Engineer: The binder covers a mostly helical surface of the albicidin resistance protein, where arginines and glutamates lie among leucines and alanines.

The target sequence is: MFEKYYTPEQRAQLAKRAEALGEERIREVEAEWPRLMEAVRAEMEKGTDPSAPRVQALARRWEALVEEFTGSDPGIEASLRRMYEQETTVHGINTASVRAMGEYIERALVADREEK

The starting binder, an antibody Fv, is: VH: EVQLQESGPSLVKPSQTLSLTCSVTGDSVDNDLWSWIRKFPGNKLEYMGYIIFGDFTAYHPSLKSRISITRDTSKNQYYLQLNSVTTEDTATYYCASELYGVWGAGTTVTVSS VL: DIVLTQSPATLSVTPGDSVSLSCRASQSASKHLHWYQQKSHESPRLLIKYRNRRVSGIPSRFSGSGSGTDFTLSINSVETEDFGMYFCQQDLRPPFTFGGGTKLEIK

Co-folded model of the target and the binder:
């Protein structure tokens, strides 16, 4: 799956970043994501406004975790987006569900940036 | 608005456990990323760790073997426990909200015989 | 760890002066750099979030700039109430870290 979406150079960058983070931090991130997704899904199902403080807190965590993975590299961000757009599941998770959560989070981040 | 207040002992003996409480008003302790931060003599700040989702924690690596952060939803409080303290743990301890950037007033803890 | 180095350590000014406080990161913090003010006997107060977004209620004389590894807090026309400590903080990568601070004091 990674080879299909990431260039050899991108995979090398990700491997280097993983080495710098260390095994313990990687396990923490892997444990945090399911909890974060569960929390985001719950707010979506309740119809919570993306500008609400609860959703804003979730959006901050989501953005930080993504940027820790991508290093804010636009190419890696594009490869990540393409993988979730083209696959039906990633790591056993429905990609349509992840994309819907991502759109909700983006609305929260936009609302935060527009707040004076 | 969100307000935080630390409480606990001002003096702890070496090798004992430091236990602090943060009381939160204005939002649920389950709704944010809640932090413990300390300021040493000399104005150095150290981010000790956080709790999010009610039970997910992450800690500063140097503290990981002796720190615990927990919460009690019914009291709307979260807690710091730091085991085996030494005089180097003497500091002002703050609880803080990440979303709001709001800190408690701080509580000074001295570790001394 | 992302080490944040603040300079100068102390900045002595007269009210009305304009100043800039520097924060340099040992590796990129992207936009995840925040500025706090701490006056004597008070808790820290968030001034600027995400390098350049002023928090509601913070006077417009405060502004932030920079990205990546170099960040600046600017105070245009310092007022007597502005004297105190200023800290930068990153929350991109644990452990989250603070700079050593800049003391803004009256000349």
């Amino acid at each position: 799956m990674f080879e299909k979406y990431y260039t050899p150079e991108q995979r090398a960058q990700l491997a280097k970043r993983a080495e710098a983070l260390g095994e313990e931090r990687i396990r923490e991130v892997e444990a945090e994501w399911p909890r974060l997704m569960e929390a985001v899904r719950a707010e979506m199902e309740k119809g919570t406004d993306p500008s609400a403080p609860r959703v804003q807190a979730l959006a901050r965590r989501w953005e930080a975790l993504v940027e820790e993975f991508t290093g804010s590299d636009p190419g890696i961000e594009a490869s990540l987006r393409r993988m979730y757009e083209q696959e039906t599941t990633v790591h056993g998770i429905n990609t349509a569900s992840v994309r819907a959560m991502g759109e909700y989070i983006e609305r929260a981040l936009v609302a935060d940036r527009e707040e004076k | 608005e969100v307000q935080l207040q630390e409480s606990g002992p001002s003096l702890v003996k070496p090798s004992q456990t430091l236990s602090l409480t943060c009381s939160v008003t204005g939002d649920s302790v389950d709704n944010d990323l809640w932090s413990w931060i300390r300021k040493f003599p000399g104005n150095k700040l150290e981010y000790m760790g956080y709790i999010i989702f009610g039970d997910f924690t992450a800690y500063h690596p140097s503290l990981k073997s002796r720190i615990s952060i927990t919460r009690d939803t019914s009291k709307n409080q979260y807690y710091l426990q730091l085991n085996s303290v030494t005089t180097e743990d003497t500091a002002t301890y703050y609880c803080a909200s990440e979303l709001y950037g709001v800190w408690g007033a701080g509580t000074t803890v001295t570790v001394s015989s | 760890d992302i080490v944040l180095t603040q300079s100068p350590a102390t900045l002595s000014v007269t009210p009305g002066d304009s100043v800039s406080l520097s924060c340099r990161a040992s590796q990129s913090a992207s936009k995840h750099l925040h500025w706090y003010q701490q006056k004597s006997h008070e808790s820290p107060r968030l001034l600027i979030k995400y390098r350049n977004r002023r928090v509601s209620g913070i006077p417009s004389r405060f502004s932030g700039s920079g990205s990546g590894t170099d960040f600046t807090l600017s105070i245009n026309s310092v007022e007597t109430e502005d004297f105190g400590m200023y800290f930068c903080q990153q929350d991109l990568r644990p452990p989250f870290t603070f700079g050593g601070g800049t003391k803004l004091e009256i000349k």

Analyst: Every structure and outcome here is a computational prediction about the interface, with nothing measured. Numbering is sequential along each chain. Each candidate is built on, and compared with, the best design so far, which we call the template.

Engineer: Changing light-chain arginine 54 to glutamine in CDR-L2 and aspartate 91 to threonine in CDR-L3 would impair predicted recognition. True?

Analyst: Not true; recognition is predicted to improve, and both changes enter the template. Light-chain Arg54 has no lasting partner, whereas the glutamine's backbone hydrogen-bonds to the target's Lys116. At position 91, the aspartate only grazes target Ala64, and the threonine grazes Arg61 too. Light-chain Lys49 loses its salt bridge to target Asp112. Neither change can be credited alone.

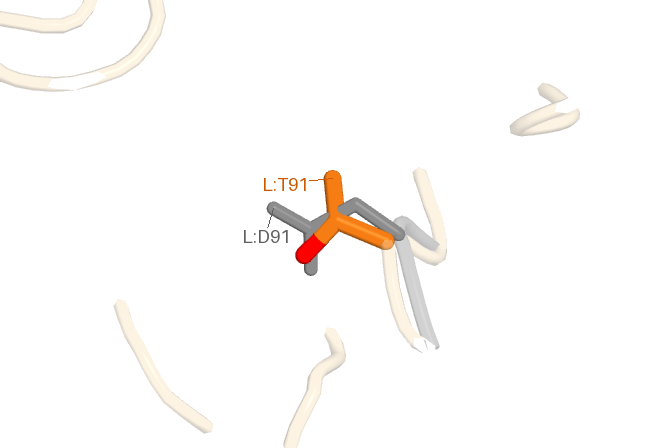
Light-chain aspartate 91 to threonine, with the old side chain gray and the new orange; target residues, blue in close-ups, are too distant to appear here. Throughout, dashed lines are the polar contacts of just the one model drawn; the description keeps to bonds found in a majority of the models.

Engineer: Is a candidate with light-chain tyrosine 50 to arginine in CDR-L2 and arginine 93 to tyrosine in CDR-L3 expected to bind less well?

Analyst: Yes, less well in the prediction, so the template stands. Light-chain Tyr50 rests against the target's Arg60; arginine there puts like charges together, although it pairs with target Asp112. Light-chain Tyr93 keeps target Leu21 and reaches Arg17, but gives up a salt bridge to Glu68. Either change could be responsible.

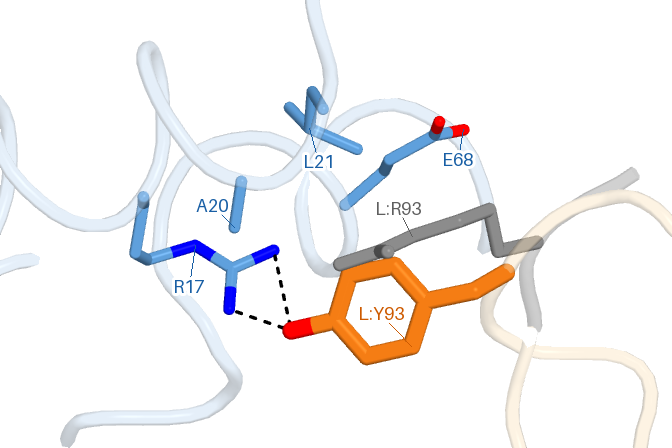
Light-chain arginine 93 to tyrosine, with target Arg17, Leu21 and Glu68.

Engineer: Does heavy-chain leucine 99 to aspartate, in CDR-H3, bring stronger predicted binding?

Analyst: No, predicted binding weakens sharply. The leucine lies against the target's Pro53, Gln56 and Arg60, with its backbone hydrogen-bonded to Arg60. Aspartate contacts Ala57 and forms a salt bridge with Arg60, but loses Pro53, Gln56 and the backbone bond. A charge pair apparently cannot replace that nonpolar fit.

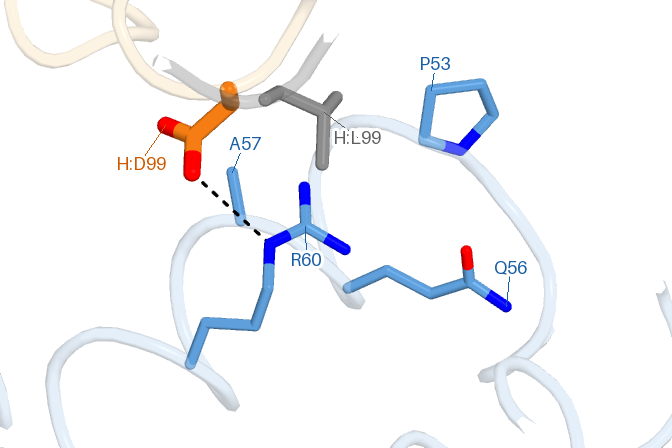
Heavy-chain leucine 99 to aspartate, with target Pro53, Gln56, Ala57 and Arg60.

Engineer: How should heavy-chain phenylalanine 56 to arginine, in CDR-H2, rank against the template?

Analyst: Far below it in computed binding. The ring covers the target's Ala31 and Glu32, while arginine leaves both and leans on Arg35. Losing that cover and bringing a positive charge beside another probably both hurt.

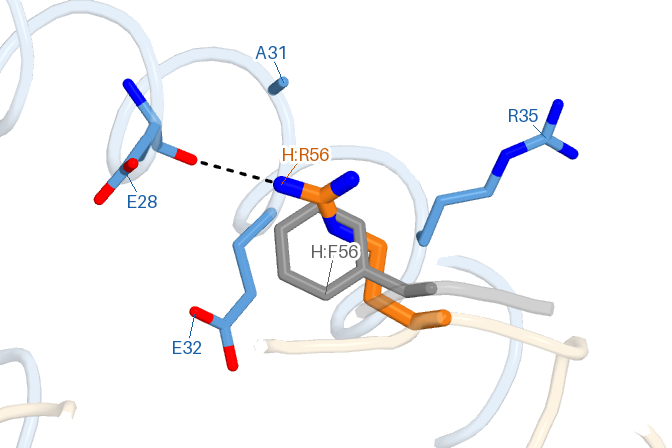
Heavy-chain phenylalanine 56 to arginine, with target Ala31, Glu32 and Arg35.

Engineer: What would you anticipate from heavy-chain tyrosine 100 to tryptophan, in CDR-H3?

Analyst: Essentially no change in predicted binding, so tyrosine stays. The larger ring settles against the target's Pro53, which tyrosine only skims, while heavy-chain Asn31 loses a hydrogen bond to target Arg54. The extra packing yields no net benefit.

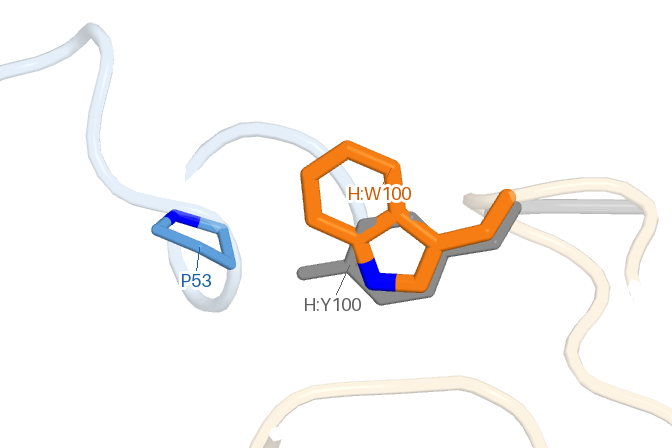
Heavy-chain tyrosine 100 to tryptophan, with target Pro53.

Engineer: Is heavy-chain phenylalanine 53 to tryptophan, in CDR-H2, likely to strengthen binding?

Analyst: No, it is predicted to weaken it. Phenylalanine nestles among the target's Glu32, Arg35, Leu36, Ala39 and Leu58, and its backbone hydrogen-bonds to Arg35. Tryptophan trades Glu32 and Arg35, including that bond, for Ala57 and Arg61, and heavy-chain Ile52 loses its own contact with Arg61. The double ring seems too bulky to sit the same way.

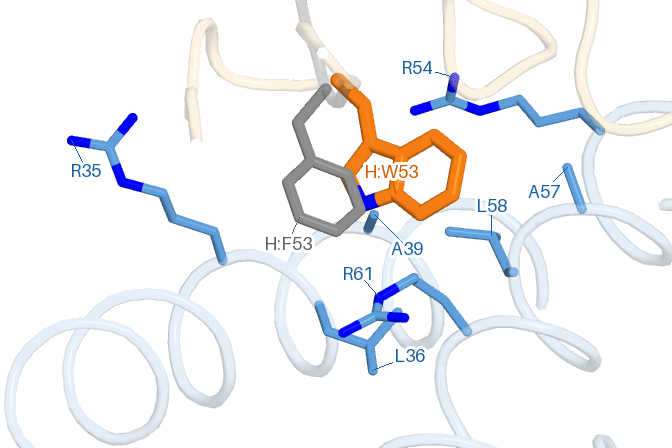
Heavy-chain phenylalanine 53 to tryptophan, with target Arg35, Leu36, Leu58 and Arg61.

Engineer: Light-chain arginine 93 to leucine would impair modelled recognition. True?

Analyst: True, modelled recognition suffers. Leucine still touches the target's Leu21 and Glu68 but cannot form the salt bridge to Glu68. The earlier tyrosine loses that bridge too, which suggests that the positive charge matters here.

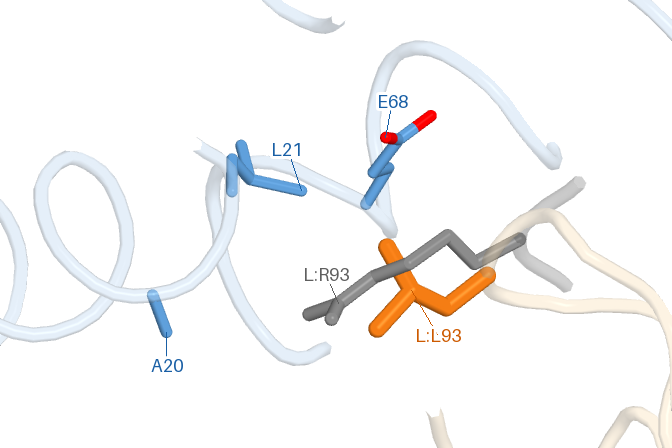
Light-chain arginine 93 to leucine, with target Ala20, Leu21 and Glu68.

Engineer: With light-chain histidine 32 to arginine, in CDR-L1, is the candidate predicted to bind less well?

Analyst: Yes, its computed binding is weaker. Histidine sits against the target's Glu63 and Ala64 and hydrogen-bonds to Glu67. Arginine makes a salt bridge with Glu67 but leaves Glu63, and light-chain Arg53 loses its hydrogen bond to the backbone of target Asp112. The longer side chain may unsettle the surrounding fit despite its suitable charge.

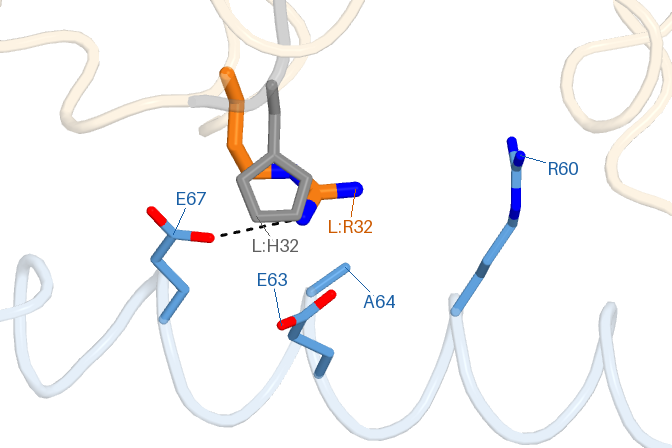
Light-chain histidine 32 to arginine, with target Glu63, Ala64 and Glu67.

Engineer: Does heavy-chain phenylalanine 53 to tyrosine bring stronger modelled binding?

Analyst: Yes, stronger binding is predicted, and this becomes the template. Tyrosine keeps the packing against the target's Glu32, Arg35, Leu36 and Leu58, though not Ala39, and preserves the backbone bond to Arg35. It also hydrogen-bonds to Glu32. The gain plausibly comes from adding a hydroxyl to a ring that already fits.

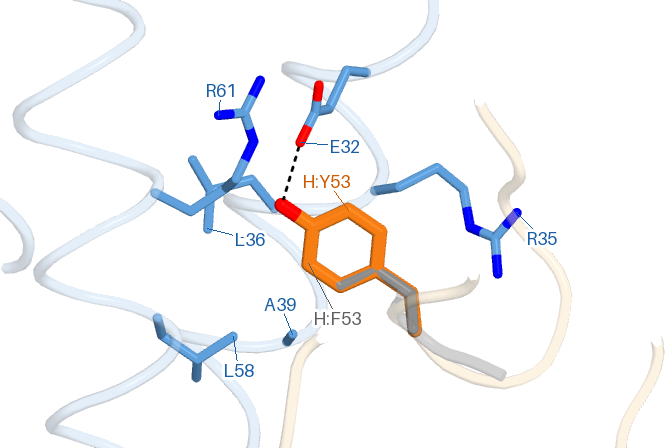
Heavy-chain phenylalanine 53 to tyrosine, with target Glu32, Arg35, Leu36 and Leu58.

Engineer: Where should light-chain serine 30 to alanine, in CDR-L1, rank?

Analyst: Level with the template in predicted binding, so it is not adopted. Serine hydrogen-bonds to the target's Glu67 and Ser72, which alanine hardly reaches. Those bonds seem to add little, perhaps because water can satisfy the same groups.

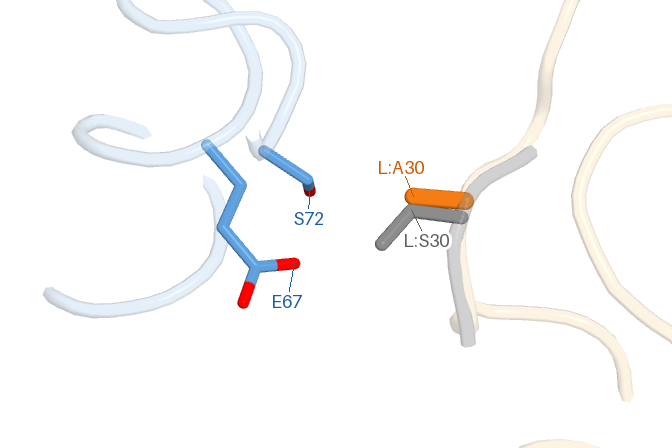
Light-chain serine 30 to alanine, with target Glu67 and Ser72.

Engineer: What would you expect from heavy-chain aspartate 32 to glutamate in CDR-H1, together with light-chain phenylalanine 96 to leucine in CDR-L3?

Analyst: A steep decline in predicted binding. The aspartate only brushes the target's Ala57, and glutamate brushes Arg54 as well. The phenylalanine's faint contact with target Arg61 disappears with leucine. Such marginal contacts explain little. Heavy-chain Leu99 also loses its packing against target Gln56 and Arg60, so the harm may be indirect, and it cannot be assigned to either change.

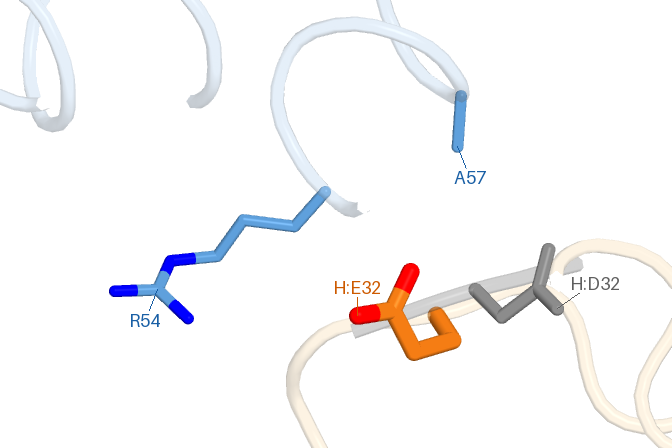
Heavy-chain aspartate 32 to glutamate, with target Arg54 and Ala57.

Engineer: Is light-chain serine 30 to valine likely to strengthen binding?

Analyst: Yes, that is the prediction, and valine joins the template. It exchanges serine's hydrogen bonds for packing against Gly71 and Ser72 in a target loop, while light-chain Leu92 gains contact with target Glu68. Since alanine is neutral here, the benefit probably comes from valine's larger, branched surface.

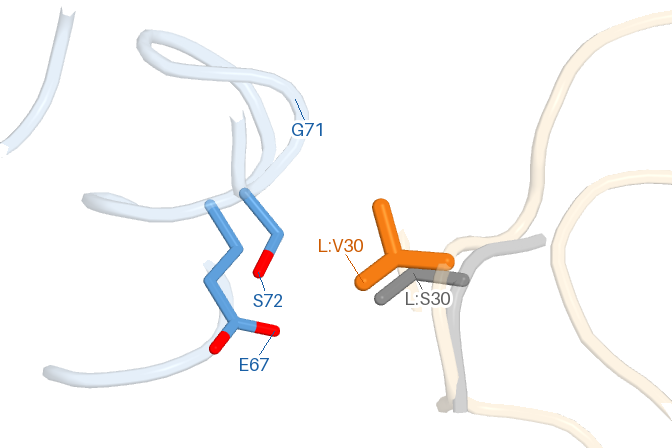
Light-chain serine 30 to valine, with target Glu67, Gly71 and Ser72.

Engineer: Heavy-chain aspartate 32 to tyrosine would impair predicted recognition. True?

Analyst: True, recognition is expected to worsen. Where aspartate scarcely meets the target's Ala57, tyrosine presses against Pro53, Arg54 and Ala57 and hydrogen-bonds to the Arg54 backbone. However, heavy-chain Asp30 loses its backbone bond to target Arg54, heavy-chain Tyr53 loses target Leu58, and heavy-chain Leu99 loses target Gln56. The ring seems to gain contacts at its neighbours' expense.

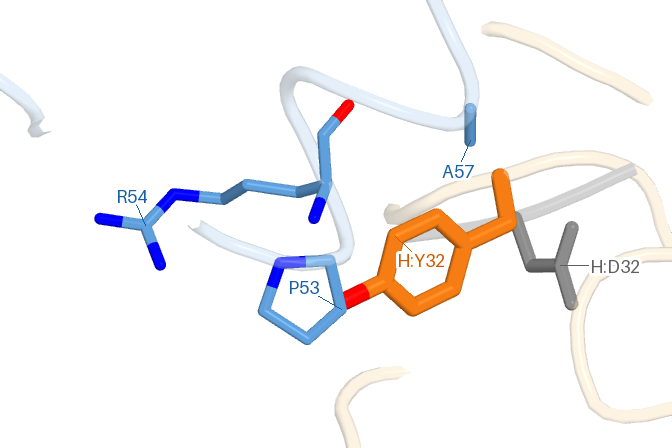
Heavy-chain aspartate 32 to tyrosine, with target Pro53, Arg54 and Ala57.

Engineer: Is the candidate with heavy-chain tyrosine 50 to tryptophan, in CDR-H2, expected to bind less well?

Analyst: No, about as well in the prediction, and the template is unchanged. Tyrosine lightly touches the target's Glu32 and Arg61. Tryptophan and heavy-chain Leu33 both come to rest against Arg61, but heavy-chain Ile52 lets go of it, so the effects may cancel.

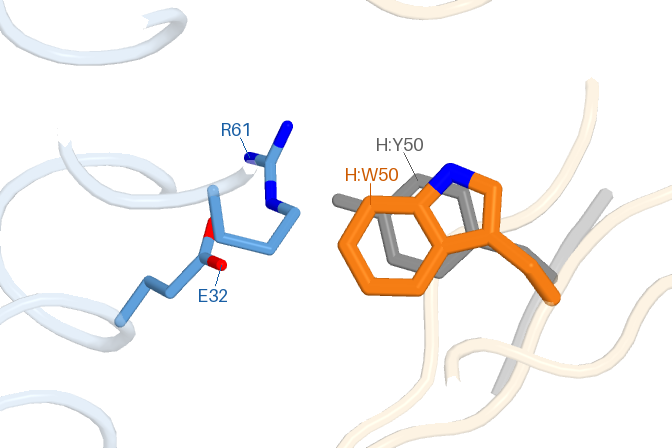
Heavy-chain tyrosine 50 to tryptophan, with target Glu32 and Arg61.

Engineer: Does heavy-chain aspartate 27 to serine, in CDR-H1, give stronger computed binding?

Analyst: No; computed binding roughly matches the template, which keeps its aspartate. That residue just grazes the target's Pro53, and serine has no consistent contact. The position appears too peripheral for this change to matter.

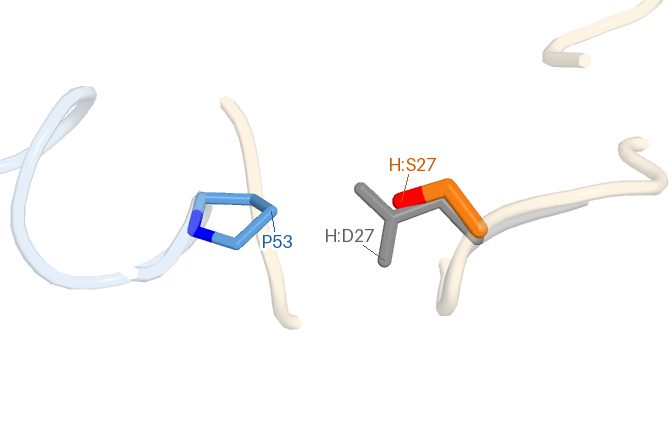
Heavy-chain aspartate 27 to serine, with target Pro53.

Engineer: How should heavy-chain tyrosine 53 to lysine, combined with light-chain serine 56 to glutamine in CDR-L2, rank?

Analyst: Far below the template in predicted binding. Lysine abandons the tyrosine's site around the target's Glu32, Arg35, Leu36 and Leu58, pairing instead with Glu43 near the like-charged Lys46. Heavy-chain Asp55 also loses its salt bridge to target Arg35. Light-chain position 56 only skims target Lys116 with either residue. Losing the ring is the likelier cause, though the changes are not separated.

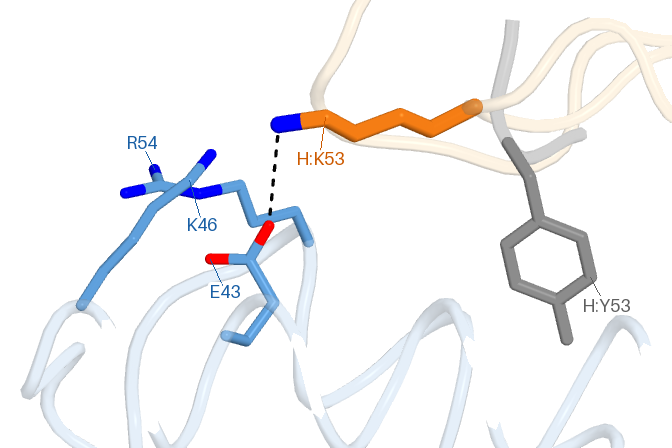
Heavy-chain tyrosine 53 to lysine, with the old binder laid onto the new pose beside target Glu43, Lys46 and Arg54.

Engineer: Which design comes out best overall?

Analyst: The one carrying heavy-chain phenylalanine 53 to tyrosine, plus light-chain serine 30 to valine, arginine 54 to glutamine and aspartate 91 to threonine. It is predicted to bind far better than the starting design, and its interface is modelled with confidence.

Its sequence is: VH: EVQLQESGPSLVKPSQTLSLTCSVTGDSVDNDLWSWIRKFPGNKLEYMGYIIYGDFTAYHPSLKSRISITRDTSKNQYYLQLNSVTTEDTATYYCASELYGVWGAGTTVTVSS VL: DIVLTQSPATLSVTPGDSVSLSCRASQSAVKHLHWYQQKSHESPRLLIKYRNRQVSGIPSRFSGSGSGTDFTLSINSVETEDFGMYFCQQTLRPPFTFGGGTKLEIK

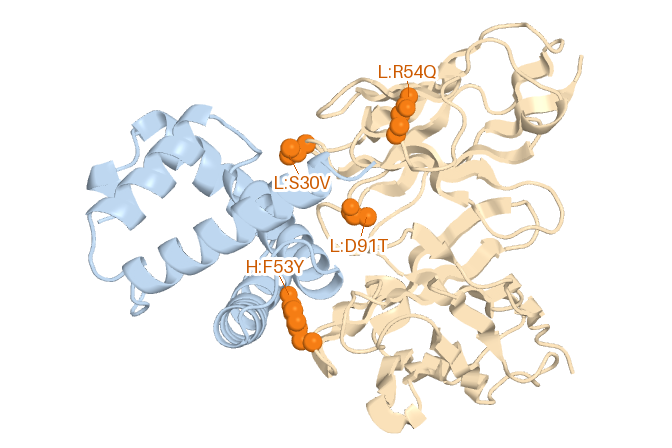
The whole final complex, with the target pale blue, the binder pale orange and the side chains that differ from the start as orange spheres.

Engineer: What does this target want from a binder?

Analyst: On the heavy chain, the predictions favor tyrosine at 53, packed by the target's Leu36 and Leu58 and bonded to Glu32, phenylalanine at 56 over target Ala31 and Glu32, and leucine at 99 against target Pro53, Gln56 and Arg60. On the light chain, they favor valine at 30 against the target loop, histidine at 32 beside target Glu67, and arginine at 93 paired with target Glu68. Light-chain Gln54 and Thr91 are supported only as a pair.

They disfavor replacing those heavy-chain packing residues with charged ones, even when a salt bridge forms. They also disfavor tryptophan at heavy-chain 53 and bulkier side chains at position 32 of either chain, where new contacts come with the loss of existing ones.